Engineer: The target is a bacterial addiction module antidote protein of the HigA family.

Target sequence: MLILWIAIKKGNSFVRRIIKNPITPGEMLKEEFLIPLKLTQRHFANHIGVDTKTINRVVKGRTALTPELAVKFAAAFSMNAEFWLNLQHAVDLWKIHKSGKNLPKPLIKAS

Starting minibinder: QRPPPASARIAMIIGSGEYRSAEELRRKYEEFKRLHEEYKREVREAGGSERYLRFLDRLGDFTELQFELALAAQ

Predicted structure:
Amino acid sequence: MLILWIAIKKGNSFVRRIIKNPITPGEMLKEEFLIPLKLTQRHFANHIGVDTKTINRVVKGRTALTPELAVKFAAAFSMNAEFWLNLQHAVDLWKIHKSGKNLPKPLIKAS
Amino acid sequence: QRPPPASARIAMIIGSGEYRSAEELRRKYEEFKRLHEEYKREVREAGGSERYLRFLDRLGDFTELQFELALAAQ
């Protein structure tokens, strides 16, 4: 599945891209959907059949957007679930990048 | 409450896959960039917060990523 990495094909190499300081799914939901559509978190949560506290935690950035929620957000707004999955993937990849942890050496060599 | 900007609708179209070809996708992204810069200018002139203006810059970054991912899928 496509993740938040851009595979730019140039010869036989790929370039990985990390979005620095990415918008969280909660920020996107609030700023570009709830506010413009005049929807409260409670009304939105009720519409998609989830607890209002769950939506509040996502908006505040305290909880990751699960794939189930991403599908529900996408259905509610008539859009591709990958939009929401890409938002969360960017956050996760940035956090790993910021942690400074070394990645394992490849087990499959480039040939 | 602020009205939805035209650029937000285009960003949603790019994210939803509502385009038929790479050419249409590229045109929509160019239109997004023009409208997004215009919207940022309007927000700044209306006294919009620096937090929101920074959010709009970050939205541009994400929309560019979505555009690049969509092109790679063509």

Analyst: All structures and binding effects here are predicted by computer, not measured.

Engineer: What happens with Arg2Gln, Tyr52Ser, Phe55Lys and Leu65His in the binder?

Analyst: Arg2 forms a salt bridge with target Glu31. On helix 3, Tyr52 grazes target Glu31 and Glu32, Phe55 rests against both plus Ile23 and Glu27, and Leu65 meets target Ile19. The variant is a far poorer predicted binder, with no reliable placement. Losing the aromatic packing of Phe55 may contribute.

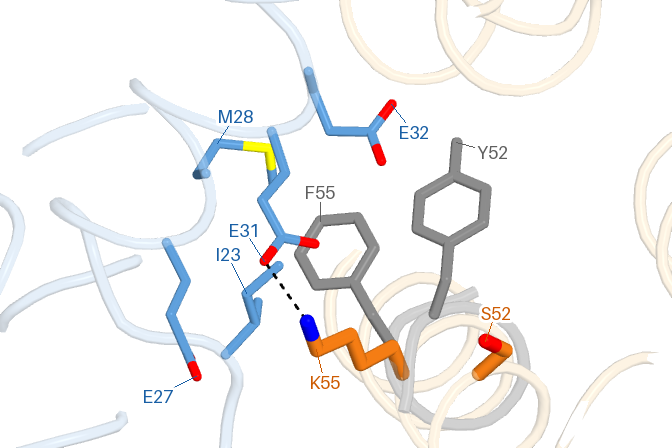
Phe55Lys and Tyr52Ser, old side chains gray and new ones orange, with target Ile23, Glu27, Met28, Glu31 and Glu32 in blue. Each close-up shows one of several predicted models, with close polar atoms joined by dashes; some don't hold up in repeat predictions, and the text doesn't count them.

Engineer: What about Ala8Phe and Gly15Ala, in helix 1?

Analyst: Ala8 just brushes target Glu32, and Gly15 target Phe83. The pair is expected to enhance affinity, so this becomes the parent, the design that further replacements build on. Phe8 nestles against target Met28, Glu32, Phe33 and Phe83, while Ala15 meets Phe83 and makes a backbone hydrogen bond to target Asn86. Covering this mostly hydrophobic patch probably helps, though neither replacement is isolated.

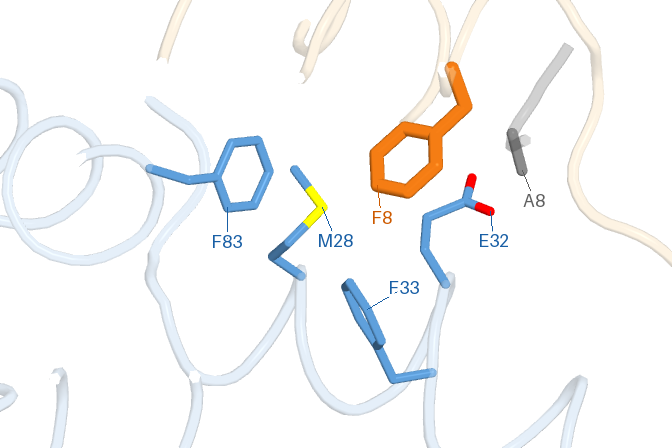
Ala8Phe with target Met28, Glu32, Phe33 and Phe83.

Engineer: And Phe8Tyr, Glu18Lys, Leu56Ala and Ala72Leu?

Analyst: Phe8 covers that patch, loop residue Glu18 hydrogen-bonds to target Asn80, and Leu56 and Ala72 skim target Glu32 and Ile8, respectively. This is predicted to impair binding severely. Tyr8 keeps only target Glu32, and Lys18 loses the hydrogen bond. The patch may tolerate a hydroxyl poorly.

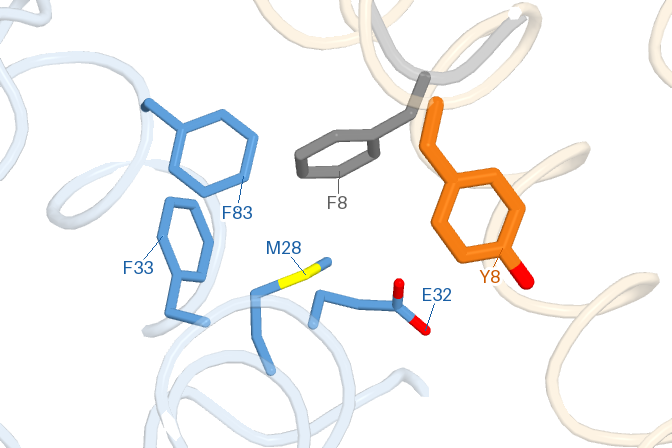
Phe8Tyr with target Met28, Glu32, Phe33 and Phe83.

Engineer: How do Tyr39Leu and Leu59Phe fare?

Analyst: Tyr39, in helix 2, has no lasting target contact, and Leu59 leans on target Ile23. Together the replacements are expected to hurt. Phe59 moves to target Met28, while binder Phe8 loses target Met28 and Phe83, so the rings may compete in this variant.

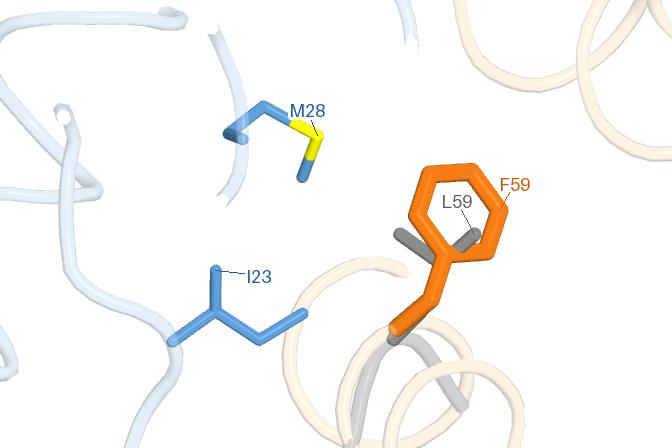
Leu59Phe with target Ile23 and Met28.

Engineer: What of Ala15Asn, Ser16Tyr, Arg58Asn and Phe62Leu?

Analyst: Ala15 contacts target Phe83 and Asn86, Ser16 target Asn80, and Phe62 target Asn86 and Leu87. Arg58 hydrogen-bonds to the target backbone at Asn21 and Pro22, lies along Ile23 and pairs with Glu27. The set is predicted to destabilize the complex greatly, leaving its arrangement uncertain. One possible cause is that asparagine lacks arginine's reach and charge.

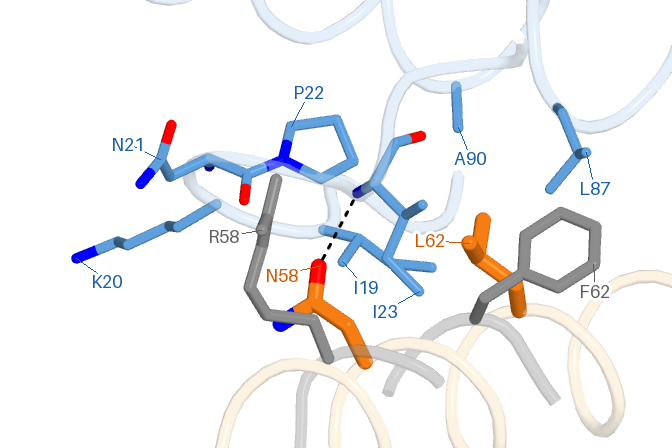
Arg58Asn and Phe62Leu with target Asn21, Pro22, Ile23 and Leu87.

Engineer: And Phe8Tyr with Glu68Ala?

Analyst: Phe8 sits on the hydrophobic patch, and Glu68 forms a salt bridge with target Arg17. These are expected to reduce affinity sharply. The binder shifts, Tyr8 again keeps only target Glu32, and binder positions 64 and 68 lose their bridges to Arg17. The cost of burying a hydroxyl and the lost charge pairing could both matter.

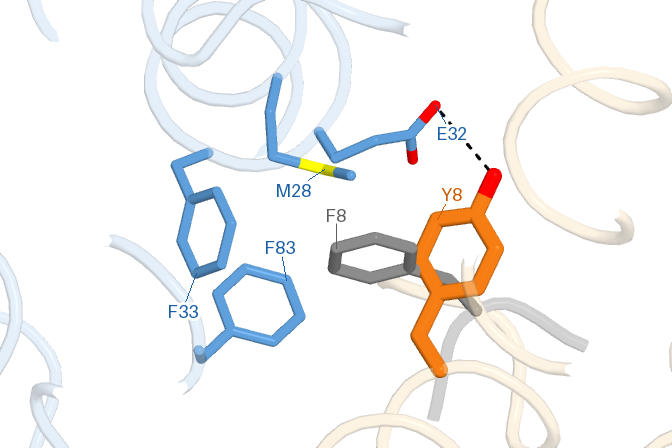
Phe8Tyr beside target Met28, Glu32, Phe33 and Phe83.

Engineer: What do Ile13Ala, Leu59Phe, Leu65Asp and Gln66Gly do?

Analyst: Ile13 has no regular target partner, Leu59 touches target Ile23, Leu65 lies against target Arg17 and Ile19, and Gln66 hydrogen-bonds to target Asn86. The result is a poorer predicted binder. Phe59 reaches target Ile23, Met28 and Phe83, but Asp65 makes only glancing contact and Gly66 none that persists. Those losses may outweigh the added packing.

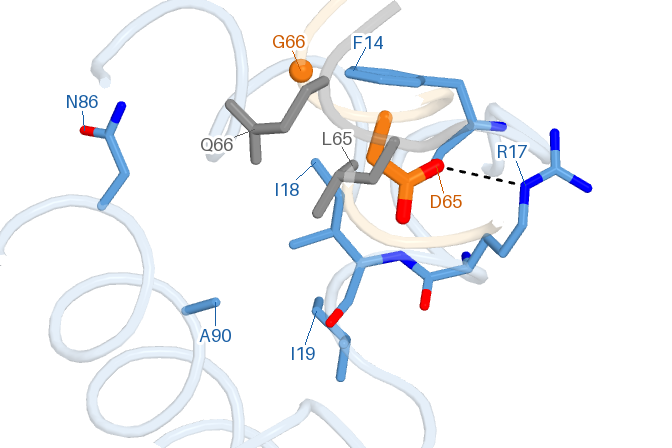
Leu65Asp and Gln66Gly with target Arg17, Ile18, Ile19 and Asn86.

Engineer: How about Arg2Met, Tyr52Arg, Arg58Ile and Leu59Trp?

Analyst: In the parent, Arg2 contacts target Glu31 and Pro36, Tyr52 hydrogen-bonds to target Glu32, Arg58 holds the target backbone and Glu27, and Leu59 meets target Ile23. This combination is expected to hurt badly, and no dependable bound structure emerges. Isoleucine cannot supply the polar bonds of Arg58, and tryptophan may be too bulky.

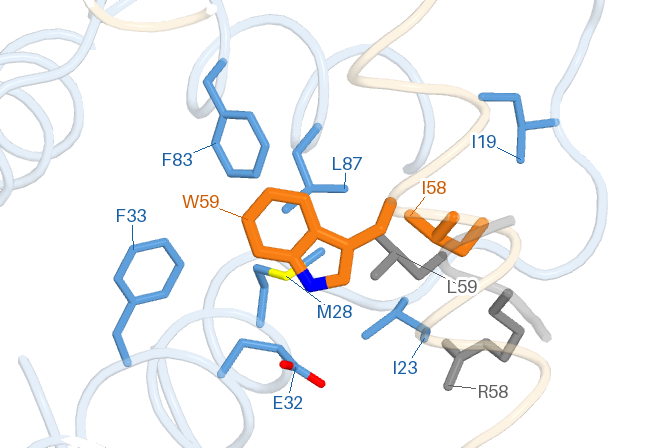
Arg58Ile and Leu59Trp with target Ile19, Ile23, Met28, Phe33 and Phe83.

Engineer: And Glu18Ala, Arg51Asn, Leu56Ala and Leu65Met?

Analyst: Glu18 bonds to target Asn80, Arg51 pairs with target Glu31, Leu56 grazes target Glu32, and Leu65 covers target Arg17 and Ile19. The changes are predicted to impair binding. Of the new residues, only Met65 stays in contact, with Ile19. The missing polar interactions are a plausible cause.

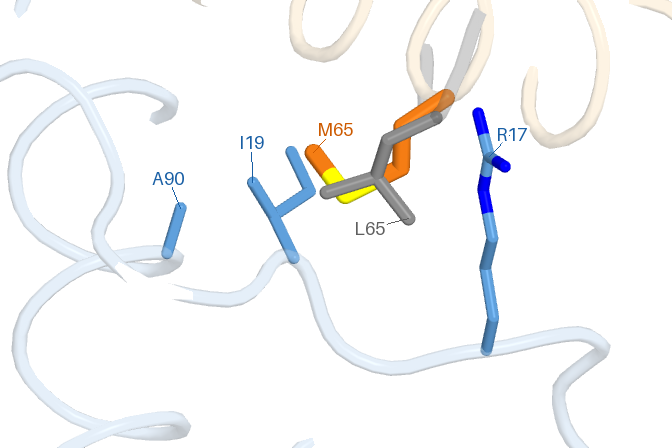
Leu65Met with target Arg17, Ile19 and Ala90.

Engineer: What comes of Glu18Val, Arg58His, Leu65Phe and Glu68Lys?

Analyst: Glu18 engages target Asn80, Arg58 the target backbone and Glu27, and both Leu65 and Glu68 target Arg17. This is a much poorer predicted binder, whose position is unresolved. Histidine probably cannot span the partners of Arg58, and Lys68 may repel Arg17.

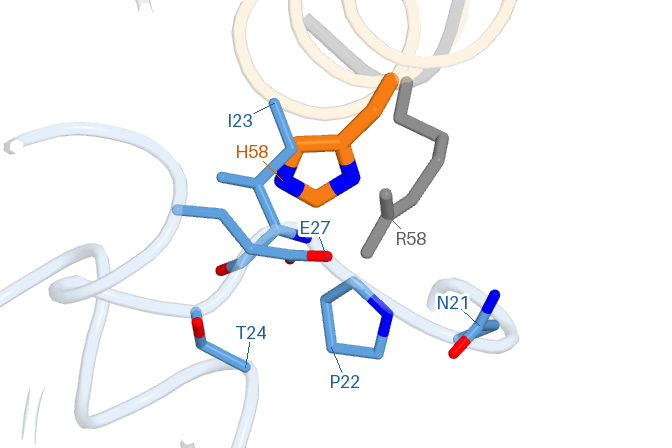
Arg58His, with the variant laid onto the parent's pose, near target Asn21, Pro22, Ile23 and Glu27.

Engineer: What about Glu68Asp and Leu71Ile?

Analyst: Glu68 pairs with target Arg17, while Leu71 has no stable target contact. The variant is expected to reduce affinity. Asp68 loses the salt bridge, perhaps because it is shorter despite having the same charge. Binder Phe8, Ala15 and Ser16 also lose contacts.

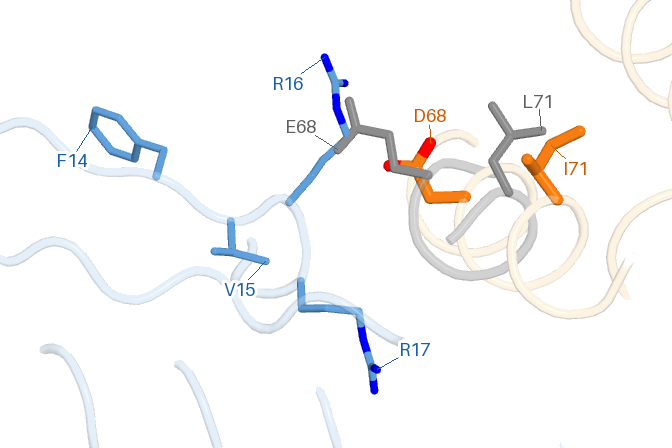
Glu68Asp and Leu71Ile with target Phe14, Val15, Arg16 and Arg17.

Engineer: And Met12Trp with Leu59Ser?

Analyst: Met12 lies against target Met79 and Phe83, and Leu59 against target Ile23. The pair is predicted to destabilize the complex strongly. Trp12 finds no lasting partner, Ser59 scarcely reaches Ile23, and binder Phe8 loses Phe83. Tryptophan may fit poorly, while serine offers little hydrophobic surface.

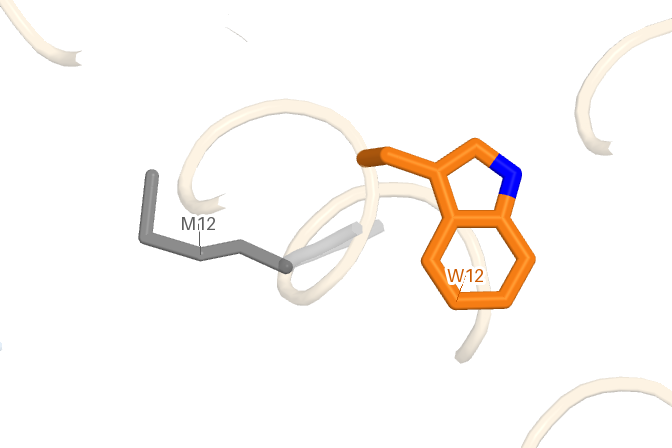
Met12Trp, with the old binder laid onto the new pose and no target residue close enough to draw.

Engineer: How do Glu18Leu and Phe62Tyr compare with the parent?

Analyst: Glu18 bonds to target Asn80, and Phe62 rests on target Asn86 and Leu87. Replacing them is expected to hurt. Tyr62 adds hydrogen bonds to the target backbone at Phe83 and Leu87, but Leu18 disengages, and binder Phe8, Ala15 and Ser16 lose contacts. The new bonds apparently do not repay those losses.

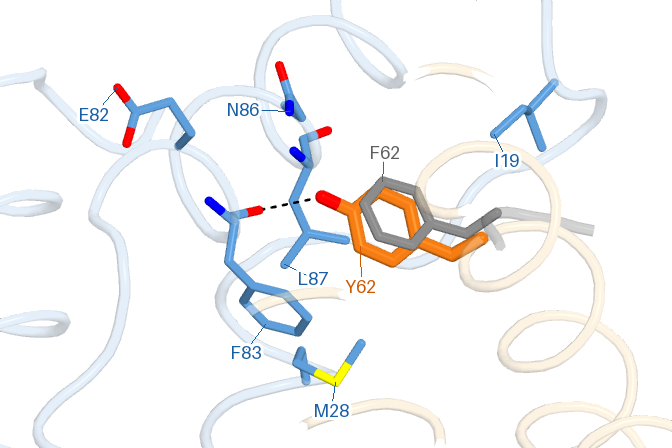
Phe62Tyr with target Phe83, Asn86 and Leu87.

Engineer: What happens with Gln1Pro, Met12Glu, Lys28Thr and Leu59Phe?

Analyst: Gln1 touches target Leu37, Met12 target Met79 and Phe83, and Leu59 target Ile23; Lys28 has no regular target partner. This variant is a poorer predicted binder. Pro1 makes only faint contact, Glu12 keeps Met79, and Phe59 adds target Met28. Binder Phe8 loses target Met28, Phe33 and Phe83, which may explain the decline.

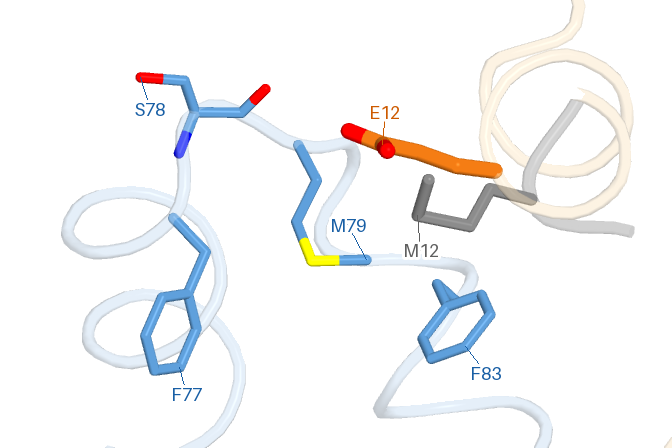
Met12Glu with target Phe77, Ser78, Met79 and Phe83.

Engineer: And Gln1Leu with Arg2Met?

Analyst: Gln1 sits on target Leu37, while Arg2 bonds to the backbone of target Glu31 and touches Pro36. Predicted binding is about unchanged, and the parent stays. Leu1 keeps Leu37, and Met2 merely brushes Pro36, suggesting that the arginine's hydrogen bond is dispensable.

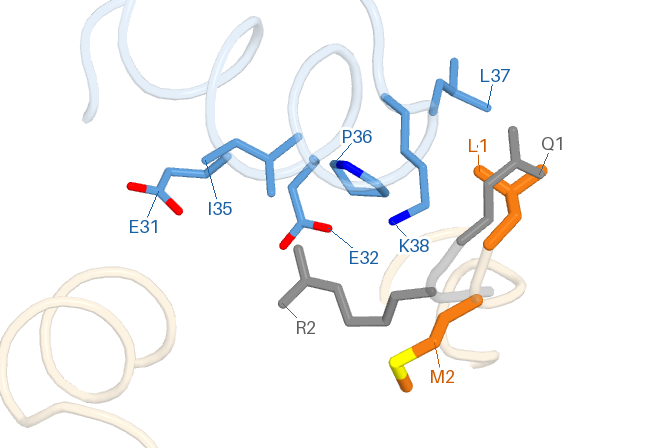
Gln1Leu and Arg2Met with target Glu31, Pro36 and Leu37.

Engineer: What of Glu18Pro, Arg58Glu, Asp61Tyr and Glu68Asn?

Analyst: Glu18 bonds to target Asn80, Asp61 touches target Ile19, and Arg58 and Glu68 pair with target Glu27 and Arg17, respectively. The set is predicted to impair binding greatly, with no trustworthy placement. Both salt bridges are presumably gone, and Glu58 may repel Glu27.

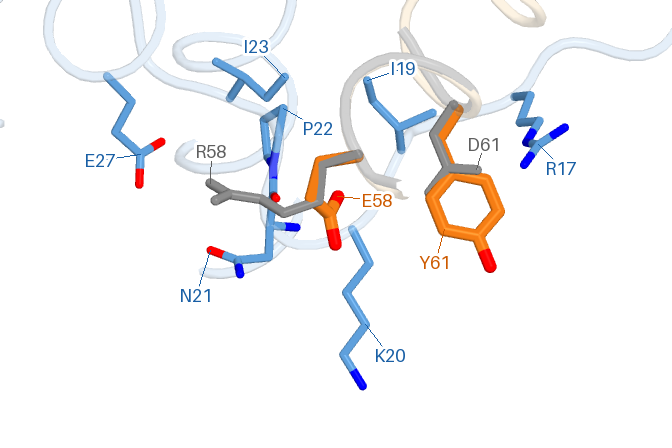
Arg58Glu and Asp61Tyr, with the variant laid onto the parent's pose, near target Ile19, Asn21, Pro22, Ile23 and Glu27.

Engineer: How about Gln66Asn and Leu71Ile?

Analyst: Gln66 lies against target Asn86 and hydrogen-bonds to it; Leu71 has no lasting target contact. These are expected to reduce affinity. Asn66 keeps the bond without the packing, binder Ala15 loses its bond to Asn86, and binder Arg51 nears the like-charged target Lys30. The shorter amide may disturb the fit, though Leu71Ile could contribute.

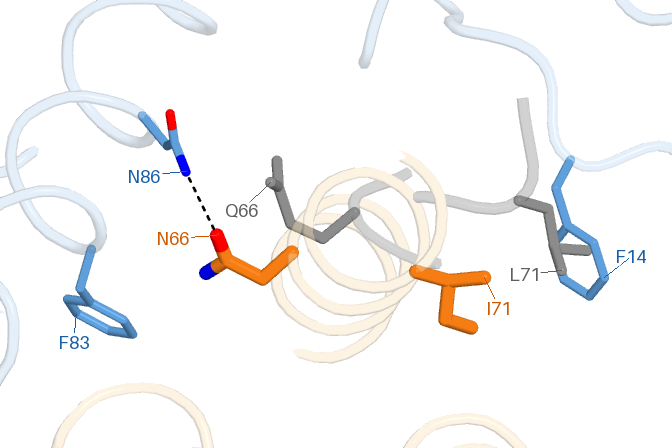
Gln66Asn and Leu71Ile with target Phe14, Phe83 and Asn86.

Engineer: And Gln1Pro, Ile10Asn, Met12Glu and Leu59Phe?

Analyst: Gln1 meets target Leu37, Met12 target Met79 and Phe83, and Leu59 target Ile23; Ile10 has no regular target partner. This variant is predicted to improve binding and becomes the parent. Pro1 keeps Leu37, Glu12 keeps Met79, and Phe59 spans target Ile23, Met28 and Phe83. Binder Phe8 holds its patch and adds Met79, and binder Pro5 gains target Glu32.

Having both rings engaged may help. Yet the earlier, poorer variant with Gln1Pro differs only in carrying Lys28Thr instead of Ile10Asn. Neither site steadily touches the target, so their contacts do not explain the reversal.

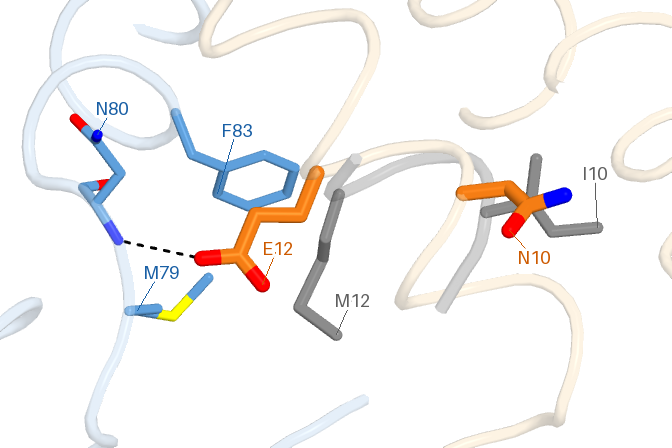
Met12Glu and Ile10Asn with target Met79, Asn80 and Phe83.

Engineer: Which design is best overall?

Analyst: This latest parent, carrying Gln1Pro, Ala8Phe, Ile10Asn, Met12Glu, Gly15Ala and Leu59Phe. It is a far better predicted binder than the start, with a confidently modelled interface.

Final sequence: PRPPPASFRNAEIIASGEYRSAEELRRKYEEFKRLHEEYKREVREAGGSERYLRFLDRFGDFTELQFELALAAQ

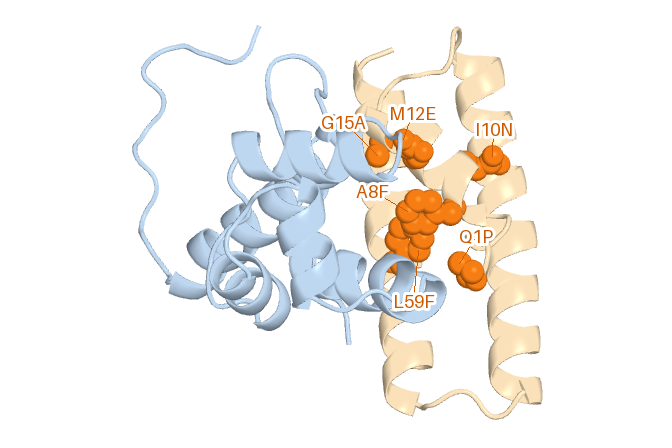
The final complex, target pale blue and binder pale orange, with side chains that differ from the start as orange spheres.

Engineer: What does this target want from a binder?

Analyst: The predictions favor hydrophobic cover over target Ile23, Met28, Phe33 and Phe83, supplied by binder Phe8, Phe55 and Phe59, with a small Ala15 against Phe83. Phe59 depends on context, since it also appears in poorer variants. Binder Phe62 and Gln66 cover target Asn86, and binder Leu65 covers target Ile19.

Around that core, they favor long, complementary charges: binder Arg58 for target Glu27 and the nearby backbone, Arg51 for target Glu31, and Glu68 for target Arg17. Binder Tyr52 adds a hydrogen bond to target Glu32, while binder positions 1 and 2 look more tolerant.

Because the replacements come in groups, individual preferences are inferences. Still, the predictions argue against tyrosine at binder position 8, replacing Arg58, shortening Gln66 or Glu68, and adding contacts at the cost of pulling Phe8 off its hydrophobic patch.